Student: Which surface of the target does this antibody Fv cover? The target is the CRISPR-associated endoribonuclease Cas2 from Desulfobacter, or possibly one domain of it.

Target sequence: MFFLVCFDIVDNRVRYRVVKILKGYGTRVQKSVFECANMTEYKFMKMQSDLEEIIDHGEDTIRYYPLCKHCVGQVEFSGTGNPPNTRAYSVL

Starting heavy and light chains: VH: QVHLQQSGAELMKPGASVKISCKATGYTGSFSFIEWVKQRPGHGLEWLGEIDLEDSYTHYNEKFKGKATFTTDTSSNTAYMQLSSLTSEDSAVYYCSRDRLSIFIAYWGQGTSVTVSS VL: DIVMTQATPSIPVTPGESVSISCRSNKSRNDSDAAKRSYWFLQRPGQSPRLLIFRGSNRASGVPDRFSGSGSGTAFTLRISRVEAADVGIYFCLQNFSSLDTFGAGTKLELK

Predicted complex (target, then binder):
Amino acid sequence: MFFLVCFDIVDNRVRYRVVKILKGYGTRVQKSVFECANMTEYKFMKMQSDLEEIIDHGEDTIRYYPLCKHCVGQVEFSGTGNPPNTRAYSVL
Amino acid sequence: QVHLQQSGAELMKPGASVKISCKATGYTGSFSFIEWVKQRPGHGLEWLGEIDLEDSYTHYNEKFKGKATFTTDTSSNTAYMQLSSLTSEDSAVYYCSRDRLSIFIAYWGQGTSVTVSS
Amino acid sequence: DIVMTQATPSIPVTPGESVSISCRSNKSRNDSDAAKRSYWFLQRPGQSPRLLIFRGSNRASGVPDRFSGSGSGTAFTLRISRVEAADVGIYFCLQNFSSLDTFGAGTKLELK
Repeated sequence: MFFLVCFDIVDNRVRYRVVKILKGYGTRVQKSVFECANMTEYKFMKMQSDLEEIIDHGEDTIRYYPLCKHCVGQVEFSGTGNPPNTRAYSVL
Repeated sequence: QVHLQQSGAELMKPGASVKISCKATGYTGSFSFIEWVKQRPGHGLEWLGEIDLEDSYTHYNEKFKGKATFTTDTSSNTAYMQLSSLTSEDSAVYYCSRDRLSIFIAYWGQGTSVTVSS
Repeated sequence: DIVMTQATPSIPVTPGESVSISCRSNKSRNDSDAAKRSYWFLQRPGQSPRLLIFRGSNRASGVPDRFSGSGSGTAFTLRISRVEAADVGIYFCLQNFSSLDTFGAGTKLELK
């Protein structure tokens, strides 16, 4: 599975830790946006559990957008950036 | 398991600077925050701030900005804290502590005594 | 400023008794999950602090189940059932607030 993960975290210490967790699962494509390719259901549930343990449920948000293979193949961008990395290993 | 080894006791004069080390061993995870805590007799525990051993990202308690400076040596898994312009109020036991992502201040070093004498 | 208050500086106990240690914050966070913000530590004489309870009610590895944490809003409690001689020391609470960790002043547990 492929997830686009977008977040809005108020506290700087919490935001830094959210980024550290997400770097273990995907690629940071914008300041508050990660692309998480090759996610199994187990891997996604673990990522979500780890994030839910550290965020403030009263002031922080994280959104998880599942994208199908077809939709991932159609991703466009302007400015600096790269197309989504969907390979089983991240050698580019 | 995680072990934190701190440098030995320091006897210092007012106005000097001191650098305390904290070496982490037995760590196999991806996270590497070191927390620093001050303990004076009769004053309990005070959190000084934290540093990420991997990229040196720091967060200071505002009260201790300018007094304490955190640095790292990633190759040796060692964090350092420098205390500047020492006064008698800096006489304390200083602990380093390590956290995991969701568990702050999970493991503690043995403490480093700093004594500032007139 | 954020202040964590442990109103009782010392509690004398007899082995086998149950005891509760209280901690109170002058501030609460905006969420209802205040338990995720509290931690408890034990410092035995001559030793560094040891984590007992994290995120309100979770026991750290190797901590017996006779230690339990609870709390809501600004009030937090560590309960110790069947106190043992090895339980003597100073108990500190901690709460994480907005980029800051704040400790209580400690509660000393002593044998009678």

Tutor: It covers a basic helical stretch bearing R13, Y16, R17 and K20, and a largely acidic helix and loop from D50 to G58. Numbering runs sequentially along each chain, and residues not marked heavy or light are the target's. All structures and effects here come from computer predictions of the interface, not from measurements.

Student: What happens with heavy Y57->W and light K36->R?

Tutor: The predicted effect is positive, and this variant becomes the parent. In CDR-H2, tyrosine rests against Y16, while the larger tryptophan also reaches R13. In CDR-L1, lysine only grazes E53, while arginine lies against it and forms a salt bridge. Either substitution could be responsible.

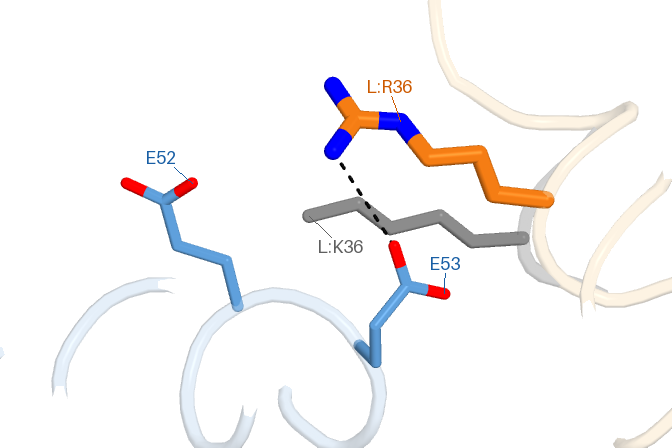
Light K36->R near E52 and E53, with the old side chain gray, the new one orange and target residues blue. Here and below, any dashes link polar atoms that lie close in one sampled model; some don't hold up in repeat predictions, and the text doesn't count them.

Student: And heavy D99->G?

Tutor: That variant is less likely to bind, by the model. Glycine removes a CDR-H3 salt bridge to R17. Heavy E35 also loses its bridge to R17, suggesting that the aspartate helps hold that arginine in place.

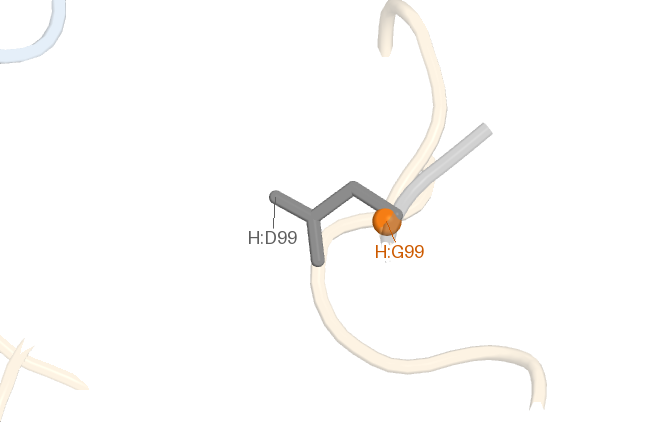
Heavy D99->G, with no target residue close enough to be drawn.

Student: What about light S99->K, in CDR-L3?

Tutor: Its predicted effect is negative. Both side chains merely brush D11 and R13, so the contacts don't explain why.

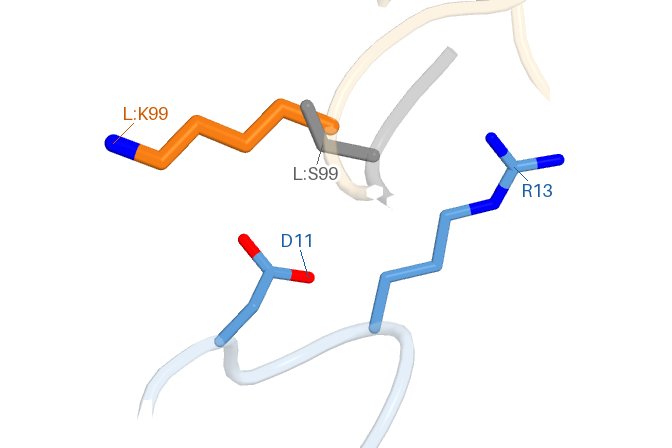
Light S99->K beside D11 and R13.

Student: Suppose heavy F33->K comes with heavy E50->Y?

Tutor: Binding becomes far less likely, by the model, which cannot place this variant reliably. In the parent, the CDR-H1 phenylalanine lies against Y16 and R17, and the CDR-H2 glutamate pairs with R13 and R17. Removing an acid and adding a base probably suits those arginines poorly, though the substitutions aren't separated.

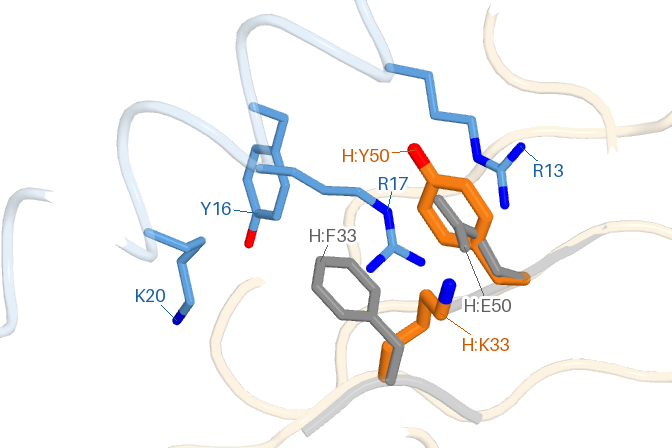
Heavy F33->K and E50->Y laid onto the parent's pose, near R13, Y16, R17 and K20.

Student: How do light R36->N and light S99->A fare?

Tutor: The predicted effect is negative. The short, neutral asparagine gives up arginine's packing and salt bridge with E53, a plausible cost. Alanine skims D11 and R13 as serine does, but may share the blame.

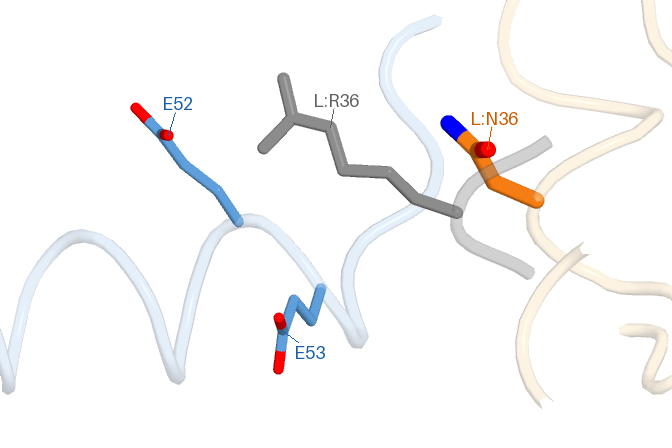
Light R36->N near E52 and E53.

Student: What of heavy E54->P with heavy D99->L?

Tutor: By the model, this pair makes binding less likely. Proline in CDR-H2 drops the salt bridge to K20, and leucine drops the one to R17. Heavy E35 also loses its bridges to R13 and R17, so the acidic network seems to loosen beyond the substituted positions.

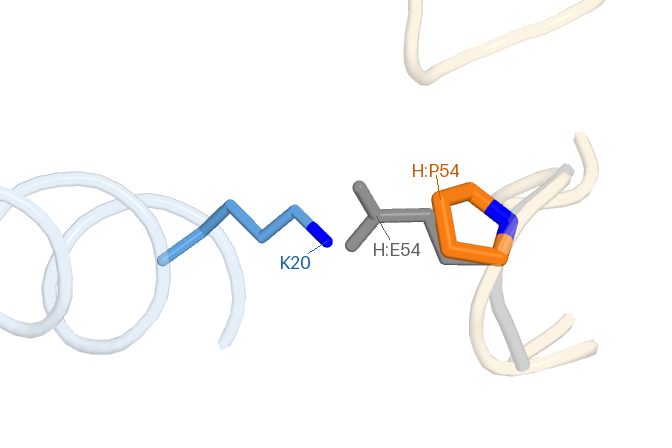
Heavy E54->P beside K20.

Student: And heavy F33->L with heavy W57->N?

Tutor: The predicted effect is negative, so the parent stays. Leucine keeps R17 but loses Y16, while asparagine keeps Y16 but loses R13. Heavy H59 now meets Y16, apparently without making up for the broad aromatic rings.

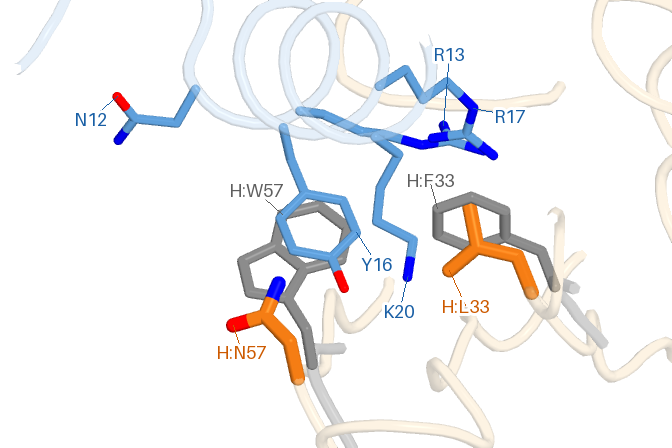
Heavy F33->L and W57->N near N12, R13, Y16, R17 and K20.

Student: What do heavy D99->E and light L100->Y do?

Tutor: The predicted effect is about neutral, and neither is kept. Glutamate preserves the salt bridge to R17, which suggests that charge matters more than length there. In CDR-L3, tyrosine hardly reaches R13, just like leucine.

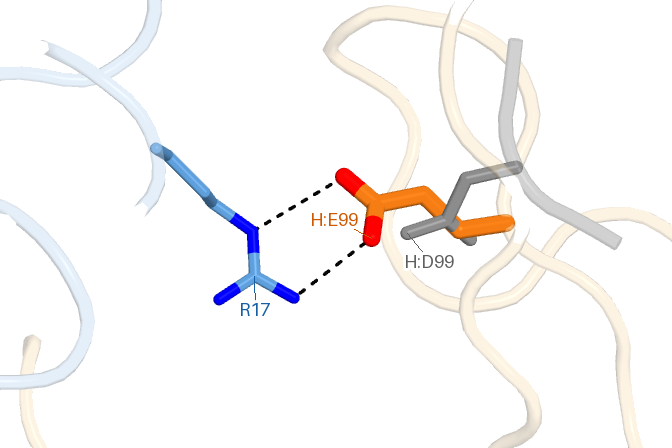
Heavy D99->E beside R17.

Student: How about heavy F33->S and light R29->G?

Tutor: This variant is less likely to bind, by the model. Serine leaves Y16 and only grazes R17, while glycine removes a faint CDR-L1 contact with D56. Losing the ring looks the larger cost, but that is an inference.

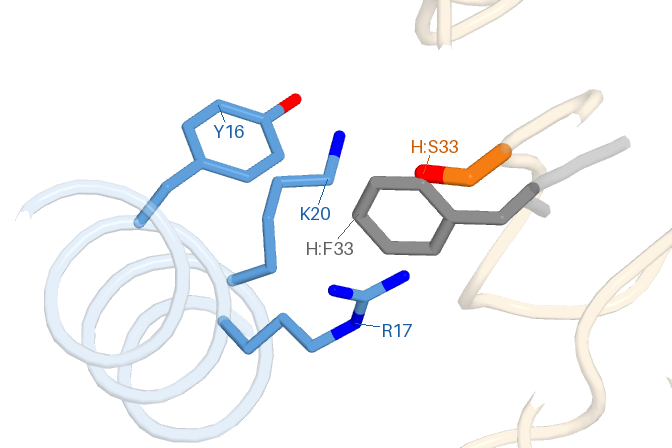
Heavy F33->S near Y16, R17 and K20.

Student: And heavy S102->T?

Tutor: Here the predicted effect is positive, giving a new parent. Serine in CDR-H3 scarcely meets E53 and I54, whereas threonine settles against both and D50. Its extra methyl group probably fills space along this helix, even though light R36 stops packing against E53.

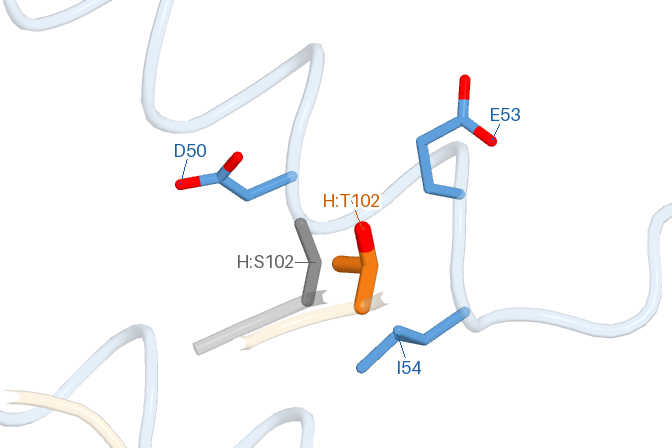
Heavy S102->T near D50, E53 and I54.

Student: What does light D33->E do, in CDR-L1?

Tutor: Binding is about as likely as before, by the model, so aspartate stays. Glutamate escapes the like charge of D56 and still touches H57, but loses the packing on D56 and a hydrogen bond to the H57 backbone. These may cancel.

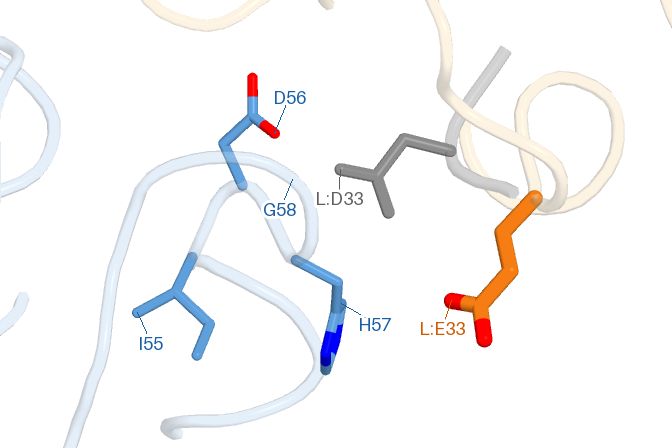
Light D33->E near I55, D56, H57 and G58.

Student: What about heavy T102->D with light R37->G?

Tutor: The predicted effect is strongly negative. Aspartate loses threonine's contact with D50 and I54 and puts a negative charge beside E53. Glycine in CDR-L1 gives up arginine's hydrogen bonds to the I54 and I55 backbone. Both plausibly hurt.

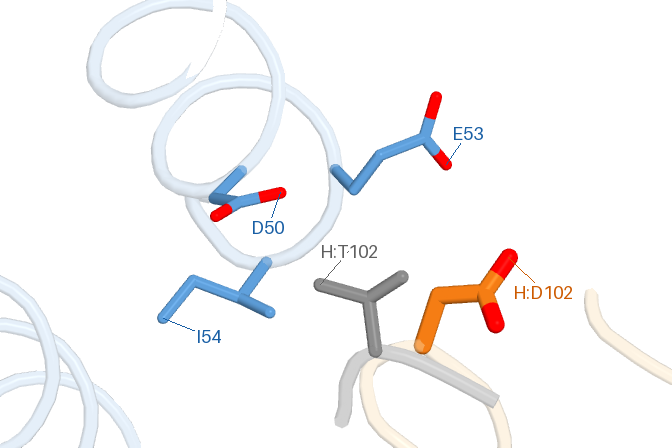
Heavy T102->D near D50, E53 and I54.

Student: And heavy D55->G with light R36->W?

Tutor: That makes binding much less likely, by the model. Glycine in CDR-H2 loses a hydrogen bond to Y16 and a salt bridge to K20. Tryptophan rests on E53 but lacks the hydrogen bond that arginine makes to the E52 backbone in this parent. Their shares of the loss are unclear.

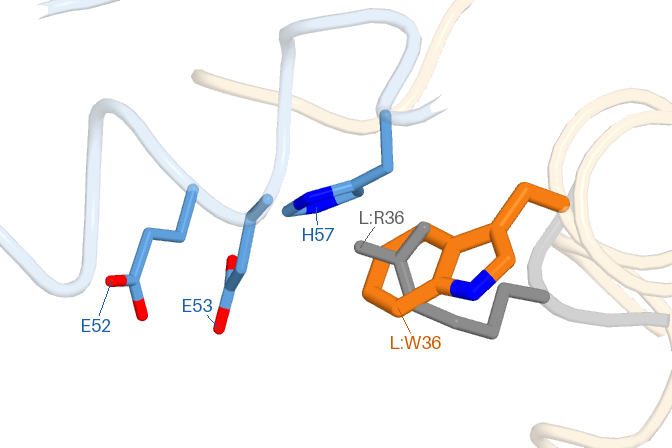
Light R36->W near E52, E53 and H57.

Student: How do heavy L101->V and light R37->K compare with the parent?

Tutor: Their predicted effect is positive, and both carry forward. Leucine in CDR-H3 only brushes R17, I21 and D50, while valine nestles against K20 and I21 and makes a backbone hydrogen bond with R17. Lysine keeps the bonds to the I54 and I55 backbone. The new contacts point to valine, though it isn't tested alone.

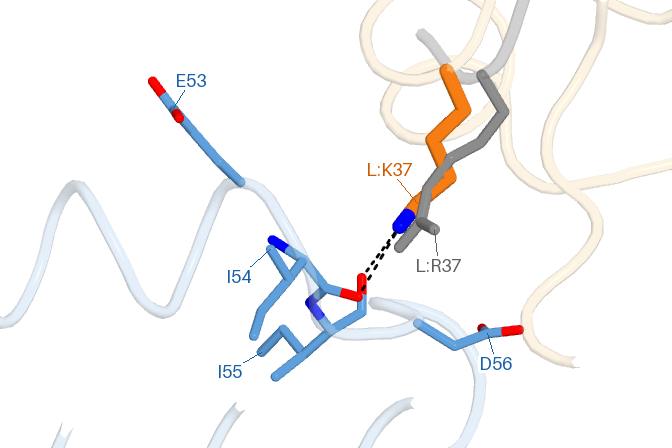
Light R37->K near E53, I54, I55 and D56.

Student: What about heavy D55->E and heavy R100->L?

Tutor: The predicted effect is roughly nil, so the parent stands. The longer glutamate keeps its bonds to Y16 and K20 and adds a salt bridge to K23. Leucine in CDR-H3 loses arginine's backbone hydrogen bond with R17.

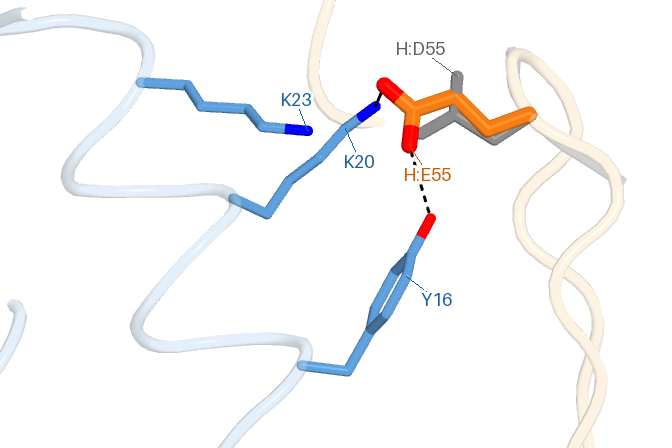
Heavy D55->E near Y16, K20 and K23.

Student: And heavy I103->R with light S98->R?

Tutor: By the model, the variant is about as likely to bind, and it isn't kept. The CDR-L3 arginine trades a backbone hydrogen bond with R13 for salt bridges to D56 and E59. The CDR-H3 arginine abandons isoleucine's contact with I54 and sits near R13 and R17, where repulsion may offset any gain.

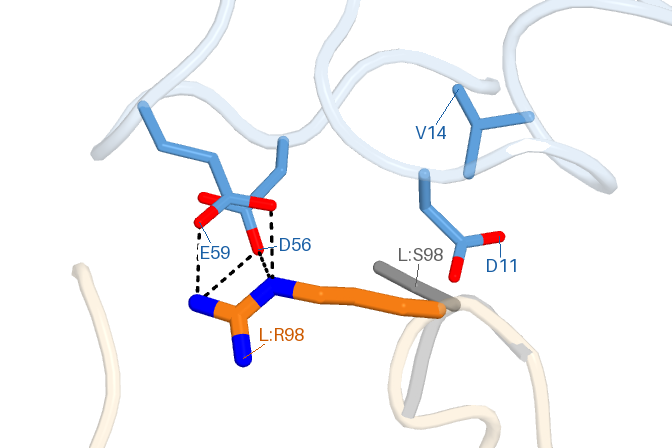
Light S98->R near D11, V14, D56 and E59.

Student: What does heavy D55->E do alone?

Tutor: The predicted effect is again about neutral, and aspartate stays. The bridge to K23 reappears without evident benefit, which suggests that heavy R100->L costs little in the earlier pair.

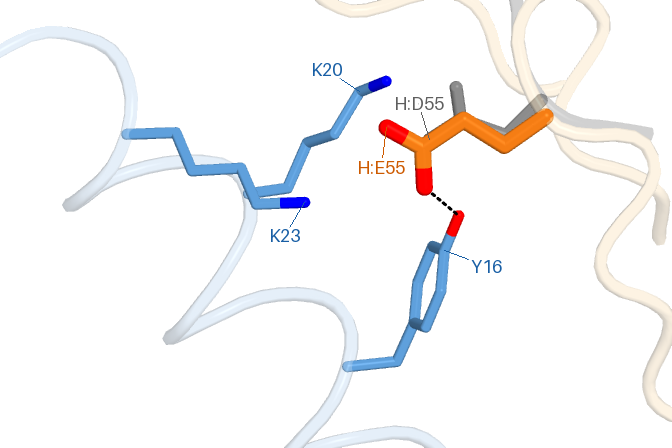
Heavy D55->E on its own, near Y16, K20 and K23.

Student: And heavy F104->L, in CDR-H3?

Tutor: The likelihood of binding hardly moves, by the model, so it isn't adopted. Phenylalanine has no stable target contact in this parent, and leucine only skims R13 and R17.

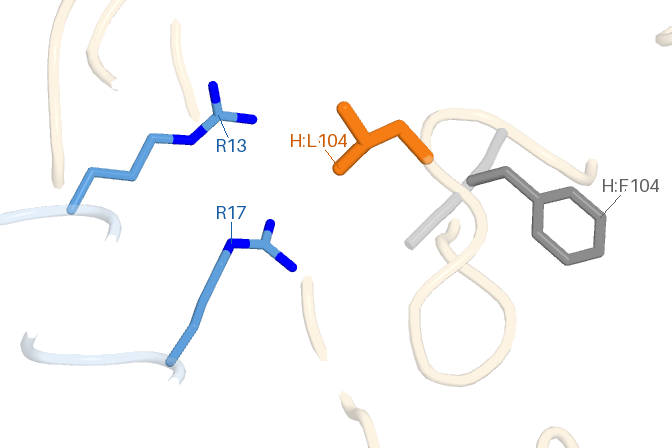
Heavy F104->L near R13 and R17.

Student: Which design comes out best overall?

Tutor: The one with heavy Y57->W, L101->V and S102->T, plus light K36->R and R37->K. It is far more likely to bind than the start, by the model, and its predicted interface is confident.

Final sequences: VH: QVHLQQSGAELMKPGASVKISCKATGYTGSFSFIEWVKQRPGHGLEWLGEIDLEDSWTHYNEKFKGKATFTTDTSSNTAYMQLSSLTSEDSAVYYCSRDRVTIFIAYWGQGTSVTVSS VL: DIVMTQATPSIPVTPGESVSISCRSNKSRNDSDAARKSYWFLQRPGQSPRLLIFRGSNRASGVPDRFSGSGSGTAFTLRISRVEAADVGIYFCLQNFSSLDTFGAGTKLELK

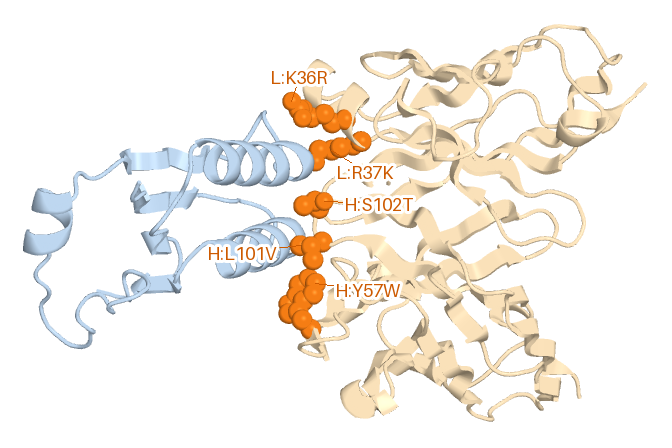
The final complex, with the target pale blue, the binder pale orange and side chains that differ from the start as orange spheres.

Student: So what does this target want from a binder?

Tutor: The predictions favor acids facing R13, R17 and K20: heavy E35, E50, D52, E54, D55 and D99, and light D101. Glutamate appears acceptable at heavy 55 and 99. They also favor aromatic rings at heavy 33 and 57 around Y16, and compact branched side chains at heavy 101 and 102, against I21 and I54. Along the acidic stretch, they favor long basic side chains at light 36 and 37 that can hydrogen bond to the target's backbone, with light R55 pairing with E53.

They argue against removing the acid at heavy 99 or putting lysine at light 99. Paired substitutions also caution against shrinking the rings, dropping other acids or placing a negative charge beside E53. An added salt bridge, like the one to K23, need not improve predicted binding.